# Designing an antibody Fv against Nosema sorting nexin-3

The target is sorting nexin-3 from Nosema: MNILLETSISKTFCKNNKYTLYEIVCITNLPTKKNCFFKVHKRYSDFYVLHGKIKMHLKNLPPFPKKKYFKMDYSTITERMIMFDGYLRYLCHMVISNNITDECKALITSFLNIDSISLDK

The starting Fv, with VH and VL each numbered sequentially: VH: QVQLQQSGPEDVKPGASVKISCKASGYSFTEYVFEWNWVKQSPGKGLEWLAHIFGFEPKSYNPSLKSRATLTVDKSSSTVYLELRSLTSEDSSVYYCARRLYGSSGYLKSYWGQGTTVTVSS VL: DIVMTQTPSSLPVSLGDQASISCRSSQSFLSIISINYLEWYLQKPGQSPKLLIYKASNRASGVPDRFSGSGSGTDFTLKISRVEAEDLGIYYCFQMLILQSTFGAGTKLELK

Predicted complex (target, then binder):
Amino acid sequence: MNILLETSISKTFCKNNKYTLYEIVCITNLPTKKNCFFKVHKRYSDFYVLHGKIKMHLKNLPPFPKKKYFKMDYSTITERMIMFDGYLRYLCHMVISNNITDECKALITSFLNIDSISLDK
Amino acid sequence: QVQLQQSGPEDVKPGASVKISCKASGYSFTEYVFEWNWVKQSPGKGLEWLAHIFGFEPKSYNPSLKSRATLTVDKSSSTVYLELRSLTSEDSSVYYCARRLYGSSGYLKSYWGQGTTVTVSS
Amino acid sequence: DIVMTQTPSSLPVSLGDQASISCRSSQSFLSIISINYLEWYLQKPGQSPKLLIYKASNRASGVPDRFSGSGSGTDFTLKISRVEAEDLGIYYCFQMLILQSTFGAGTKLELK
Repeated sequence: MNILLETSISKTFCKNNKYTLYEIVCITNLPTKKNCFFKVHKRYSDFYVLHGKIKMHLKNLPPFPKKKYFKMDYSTITERMIMFDGYLRYLCHMVISNNITDECKALITSFLNIDSISLDK
Repeated sequence: QVQLQQSGPEDVKPGASVKISCKASGYSFTEYVFEWNWVKQSPGKGLEWLAHIFGFEPKSYNPSLKSRATLTVDKSSSTVYLELRSLTSEDSSVYYCARRLYGSSGYLKSYWGQGTTVTVSS
Repeated sequence: DIVMTQTPSSLPVSLGDQASISCRSSQSFLSIISINYLEWYLQKPGQSPKLLIYKASNRASGVPDRFSGSGSGTDFTLKISRVEAEDLGIYYCFQMLILQSTFGAGTKLELK
């Protein structure tokens, strides 16, 4: 059985007029996830923290969007949606291909609210 | 402007191997998230996806290749290679490389090589 | 394996007509999610394919606004509001999942 882990970002929400939440749609066949289809909501700073940790494990990461002073404008949100979408697809591909350490896998799966024990299978 | 230049035509015998190159120019090979795809088109037929590499490491292959294919990347020359082994007449086709680029503008760009004709004849 | 069923296989038109091309994925689980990694390409004789639409509905740079894409999950449509001579050729849909990608068989847009 091939491992399935697919993500997509196509929708955002404004939270309390303060920041943008990016909706990550996920589909997986990992056995520790009860629902094969689910959504996770993350903001720029969540991605920033993940990026900082992942840099310790992966050499050839996709470009990461720069911090912006006026981060709520439409062009910034649109740019970030595309960049985060590609970033996550890369990370999911690395998880599936098993080309990374168990610690790195756990960082990625934890970000997506998937229990890390499932990657041992 | 990114340009993809593929290696020239190949005339080979059944059972041989071929290694097709695809060289990118116009941007730094290391500046952007990019994906490479290799695509086959037999004479008078449609497009068939063969293989994909995401950046430099994660690779996937069409199961129809039955492990006869290998992707490699040479970072220093900005070149991706597709090696096909154990060739048959069914492998006679045009082979395209294609690059997908997520640039600083946030928009997807797609570039295609000119194609490489492989002819397998006894 | 994933099959992309593209209809029709041939679409005869007059210039100025509206054209509509459908693409359906065999992966039924995609119908319950909004993953839209689907592209549309045009290939003219003797040329490499050219990207028209990415992520189901986004026009690529330089593509005229008479081209529009729609759909999600398993069912996708490309529309051309007013066919011009330069639009003739073979159209392909391309679905990208992380481990496997698949082209449709193609639709030939041709004059009546």

All structures and binding effects described here are predicted by computation, and none has been measured.

## The VL loops and the target's strands

What happens if VH Gly106→Ser is paired with VL Phe29→Leu? The glycine grazes target Glu79 and Ile82, while the phenylalanine rests on target Leu4 and Ile27.

Result: Computed binding goes down sharply, and the starting design remains the template. The candidate cannot be placed reliably on the target, so contacts cannot tell us which mutation is responsible.

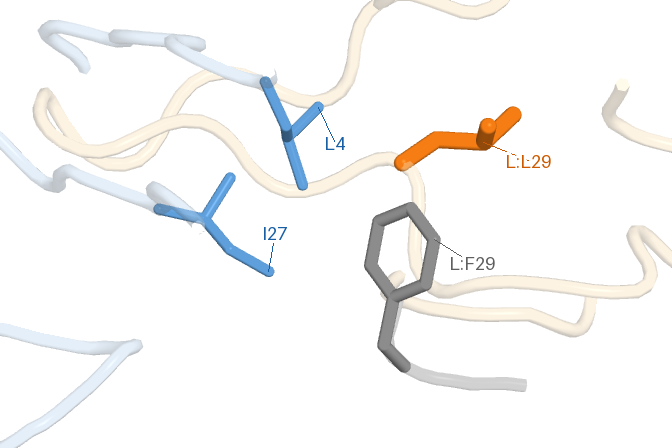
VL Phe29→Leu overlaid on the earlier pose near target Leu4 and Ile27, with the old side chain gray, the new one orange and target residues blue. Dashes in these pictures mark polar contacts in a single prediction; the text counts only contacts that most of the models share.

Can polar side chains serve in VL Ile35→Lys and VL Ile98→Gln? The first isoleucine touches target Glu6 and Ser8; the second lies against target Glu6, Arg89, Cys92, His93 and Ile96.

Result: This is a poorer predicted binder, and the template stays. VL Gln98 keeps a backbone hydrogen bond to target Glu6 and adds a bond to target Leu5's backbone, but leaves target Arg89 and Cys92. VL Lys35 finds no lasting partner. Lost packing at either position may outweigh the new bond.

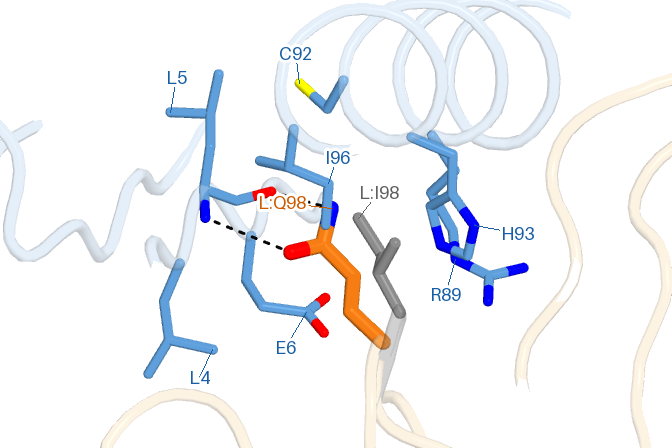
VL Ile98→Gln among target Leu4, Leu5, Glu6, Arg89, Cys92, His93 and Ile96.

What does an aromatic ring do in VL Leu97→Phe, where the leucine leans on target Glu6?

Result: Computed binding is essentially unchanged, so leucine is retained. The ring meets the same glutamate, which probably offers little extra nonpolar surface to cover.

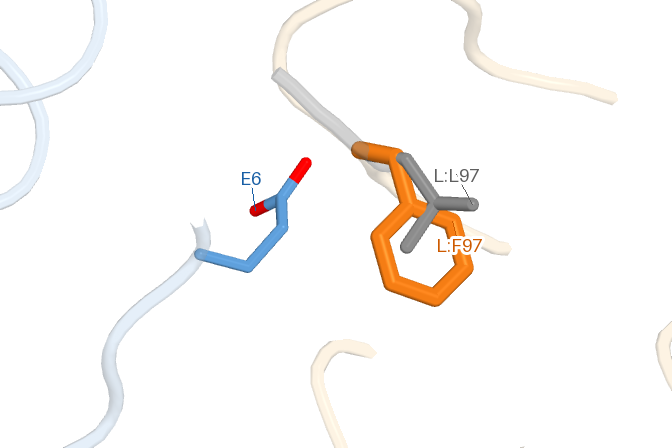
VL Leu97→Phe beside target Glu6.

What if VL Tyr37→Gly removes a whole side chain? This tyrosine hydrogen-bonds to target Asp85 and the backbone of target Thr7, and lies against target Ser8, Asp85 and Arg89.

Result: The candidate is expected to bind about as well, and the template stands. Glycine makes no stable contact, but VL Asn36 reaches target Ser8 and the VH Lys59 backbone bonds to target His93, perhaps compensating.

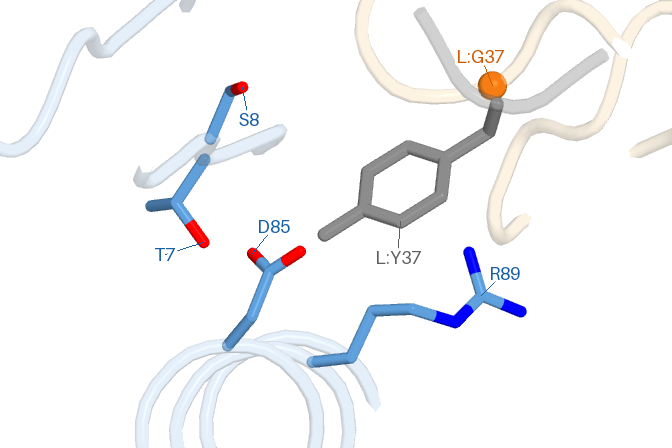
VL Tyr37→Gly with target Thr7, Ser8, Asp85 and Arg89.

How about VL Tyr37→Arg, which puts a positive charge where that tyrosine meets target Asp85 and Arg89?

Result: Computed binding goes up, and this candidate becomes the template. Arginine preserves the bond to target Thr7's backbone and forms a salt bridge with target Asp85. That attraction seems to outweigh repulsion from nearby target Arg89, and neither tyrosine nor glycine can supply it.

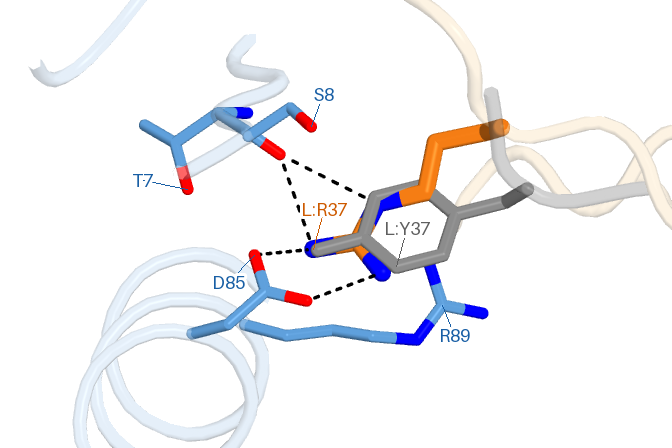
VL Tyr37→Arg with target Thr7, Ser8, Asp85 and Arg89.

## CDR-H2 and CDR-L1

What follows from VH Phe56→Pro in CDR-H2, where the aromatic ring touches Asn60 in a target loop?

Result: It is expected to be a stronger binder, and the proline is carried forward. Proline still touches target Asn60, while VH Glu57 gives up hydrogen bonds to target Asn60 and Tyr90. The contacts do not explain the gain; proline's restricted backbone may favor a useful loop shape.

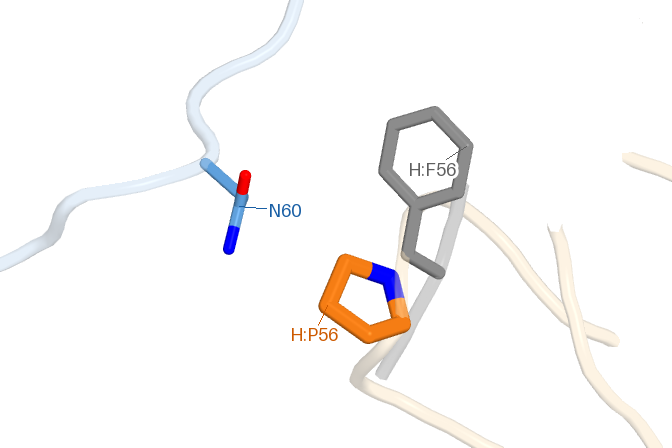
VH Phe56→Pro beside target Asn60.

In CDR-L1, VL Ser34 sits against target Phe37. How does the more hydrophobic VL Ser34→Leu fare?

Result: Predicted binding stays about level, and serine remains. The leucine does not settle on the target. VL Leu30 and VL Ile32 gain packing on the target's strands while VL Ile35 loses it, which suggests an even trade.

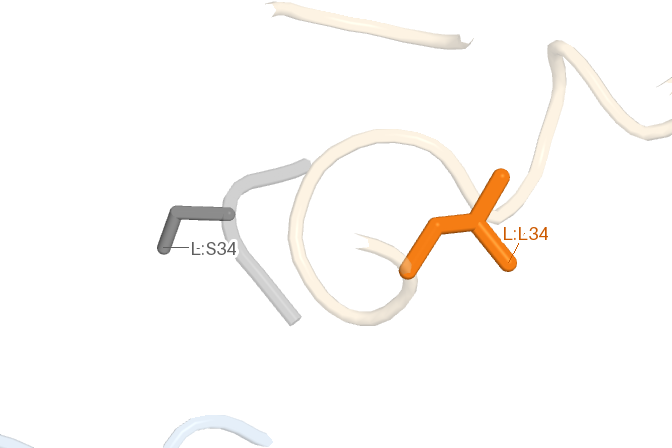
VL Ser34→Leu, with the old binder overlaid on the new pose and no target residue near enough to draw.

## CDR-H3, CDR-H1 and neighboring loops

What comes of combining VH Gly106→Pro with VL Leu38→Phe? The glycine skims Thr78, Glu79 and Ile82 on a target helix, and the leucine has no consistent target contact.

Result: The pair gives a better predicted binder, and both mutations enter the template. VH Pro106 rests on target Thr78, while VL Phe38 stays off the target. In CDR-H1, VH Tyr32 gains target Pro63, and VH Val33 forms a backbone-to-backbone hydrogen bond with target Leu61. A stiffer CDR-H3 or altered packing within the Fv could be responsible, but neither mutation is tested alone.

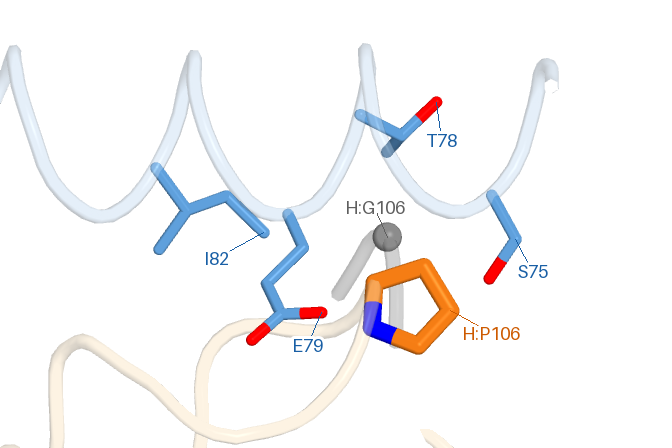
VH Gly106→Pro near target Ser75, Thr78, Glu79 and Ile82.

Where does VH Phe34→Tyr with VL Leu97→Ala lead? The phenylalanine contacts target Pro63, and the leucine target Glu6.

Result: Computed binding goes down, so neither is kept. VH Tyr34 loses hold of the target, VL Ala97 only brushes target Glu6 and Arg89, and the salt bridge from VL Lys55 to target Asp85 disappears. Either the added hydroxyl or the shortened side chain may loosen the fit.

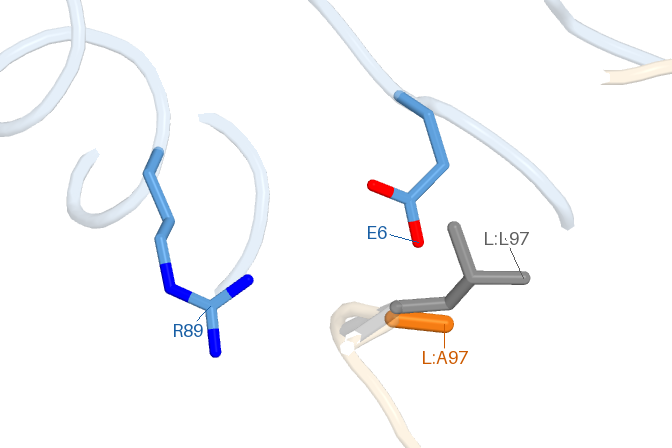
VL Leu97→Ala near target Glu6 and Arg89.

How do charge and bulk play out in VH Tyr107→Glu and VH Leu108→Trp? Both original CDR-H3 residues make only glancing contact with target Ile82.

Result: This candidate is expected to be a weaker binder and is set aside. Neither new side chain engages the target. VH Pro106 leaves target Thr78, and the VH Ser104 backbone loses its hydrogen bond to target Glu79, suggesting that the loop shifts on the helix.

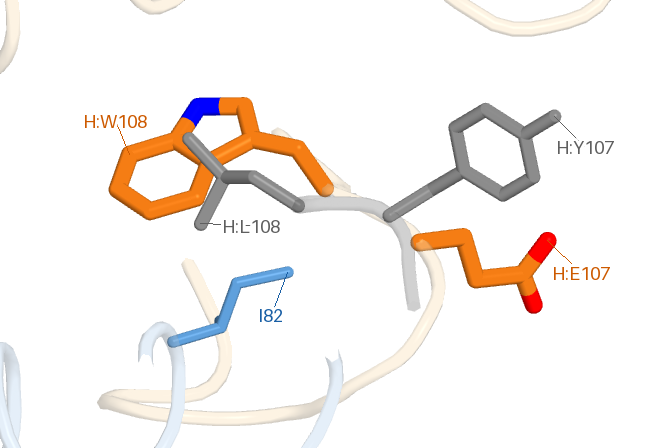
VH Leu108→Trp and VH Tyr107→Glu near target Ile82.

What about VH Phe54→Ile together with VL Leu30→Asp? The CDR-H2 ring lies against target Tyr90 and His93, and the leucine against target Ile27.

Result: It is a far poorer predicted binder, and the template holds. VH Ile54 touches target Arg89, Tyr90 and His93, but VH Val33 loses its backbone bond to target Leu61. VL Asp30 meets target Phe37 instead of Ile27. A charge on nonpolar surface and a displaced CDR-H1 are both plausible costs.

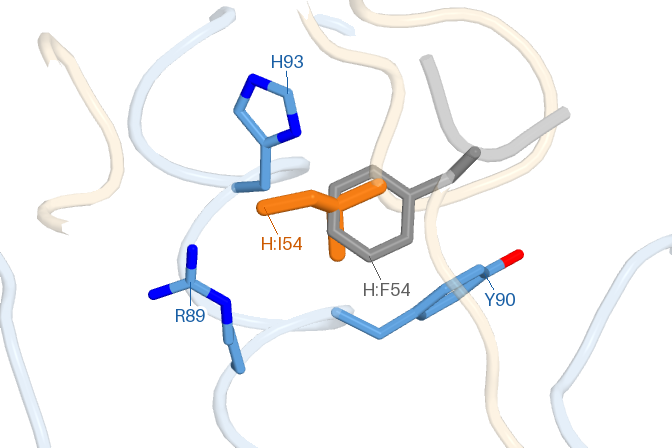
VH Phe54→Ile with target Arg89, Tyr90 and His93.

Does one added methyl group matter in VH Ser105→Thr? The serine only just reaches target Glu79 and Ile82.

Result: Computed binding goes down steeply, and serine stays. Threonine has no persistent contact, and across the interface VL Asn36 loses its hydrogen bond to target Ser10 and VL Lys55 its salt bridge to target Asp85. Local contacts hardly explain so large a drop; branching next to the backbone may reshape CDR-H3.

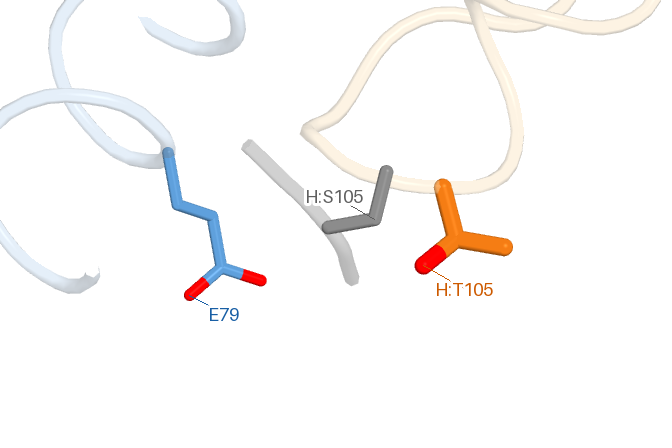
VH Ser105→Thr near target Glu79.

And if VH Ser105→Asp, again beside target Glu79 and Ile82, accompanies VH Tyr32→Ile? The tyrosine covers target Pro62 and Pro63.

Result: A weaker binder is expected, so both are dropped. Neither replacement holds a target contact, and VH Phe34 also leaves target Pro63. Aromatic rings pack well on prolines, so losing one may hurt, as might placing an acid near target Glu79.

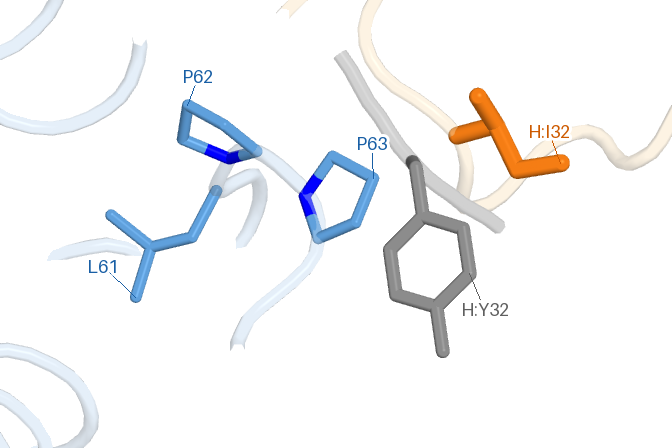
VH Tyr32→Ile with target Leu61, Pro62 and Pro63.

What happens when VH Ser105→His joins the reversion VL Arg37→Tyr? The serine grazes target Glu79 and Ile82; the arginine bonds to target Asp85 and the backbone of target Thr7.

Result: The candidate is a poorer predicted binder and is not adopted. VH His105 scarcely reaches target Glu79, and VL Tyr37 merely rests against target Asp85. The loss agrees with the earlier preference for arginine, although histidine may contribute.

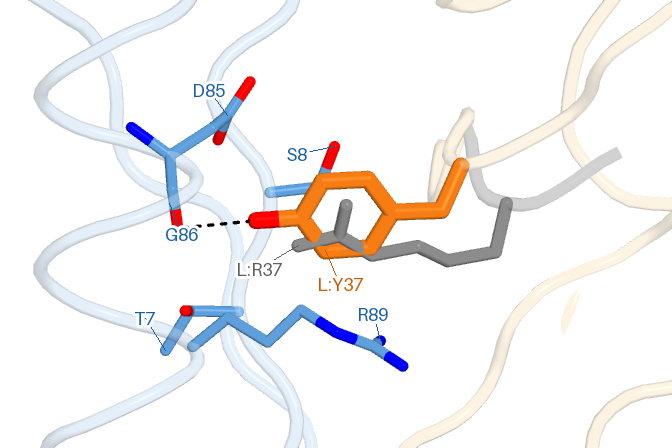
VL Arg37→Tyr with target Thr7, Ser8, Asp85, Gly86 and Arg89.

What does a longer side chain do in VH Pro56→Leu, given that the proline now only brushes target Asn60?

Result: This is expected to be a much weaker binder, and proline is retained. Leucine makes fuller contact with target Asn60, but VH Tyr32 leaves target Pro63 and VH Val33 loses its bond to target Leu61. Since proline also outperforms phenylalanine, compactness or backbone shape probably matters more here than direct contact.

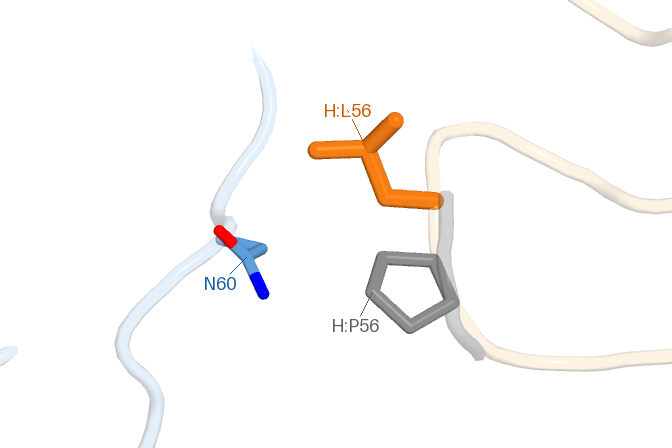
VH Pro56→Leu beside target Asn60, with the old binder overlaid on the new pose.

## The whole interface

The best design carries VH Phe56→Pro, VH Gly106→Pro, VL Tyr37→Arg and VL Leu38→Phe. It is a far better predicted binder than the start, with a confidently modelled interface.

Its sequence: VH: QVQLQQSGPEDVKPGASVKISCKASGYSFTEYVFEWNWVKQSPGKGLEWLAHIFGPEPKSYNPSLKSRATLTVDKSSSTVYLELRSLTSEDSSVYYCARRLYGSSPYLKSYWGQGTTVTVSS VL: DIVMTQTPSSLPVSLGDQASISCRSSQSFLSIISINRFEWYLQKPGQSPKLLIYKASNRASGVPDRFSGSGSGTDFTLKISRVEAEDLGIYYCFQMLILQSTFGAGTKLELK

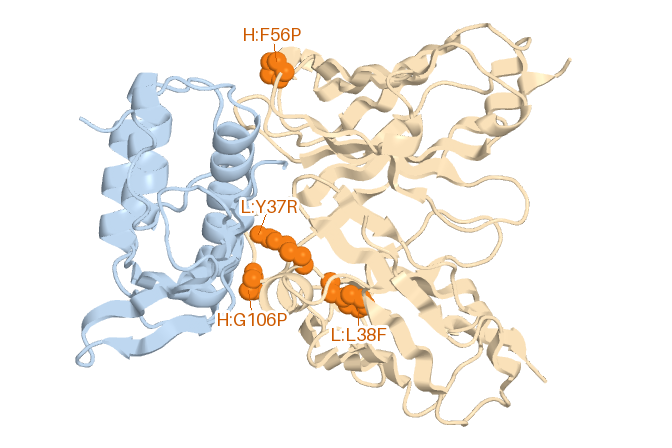
The final complex, with the target pale blue, the binder pale orange and side chains that differ from the start as orange spheres.

The predictions favor positive charge facing target Asp85, supplied by VL Arg37 and VL Lys55, while VH Glu35 pairs with target Arg89. Hydrophobic side chains carry much of the rest: VL Leu30, Ile32 and Ile33 cover the target's strands, and VL Ile98 reaches target Cys92 and Ile96. Aromatic VH Tyr32 and Phe34 meet target Pro63, and VH Phe54 meets target Tyr90 and His93. Support for these packing residues comes only from contacts and paired mutations.

The predictions also favor proline at VH 56, serine at VH 105, and VH Pro106 together with VL Phe38, although these residues touch the target little or not at all. They argue against bulky residues at VH 56, anything larger than serine at VH 105 and, less certainly, polar or charged replacements for the hydrophobic VL contacts.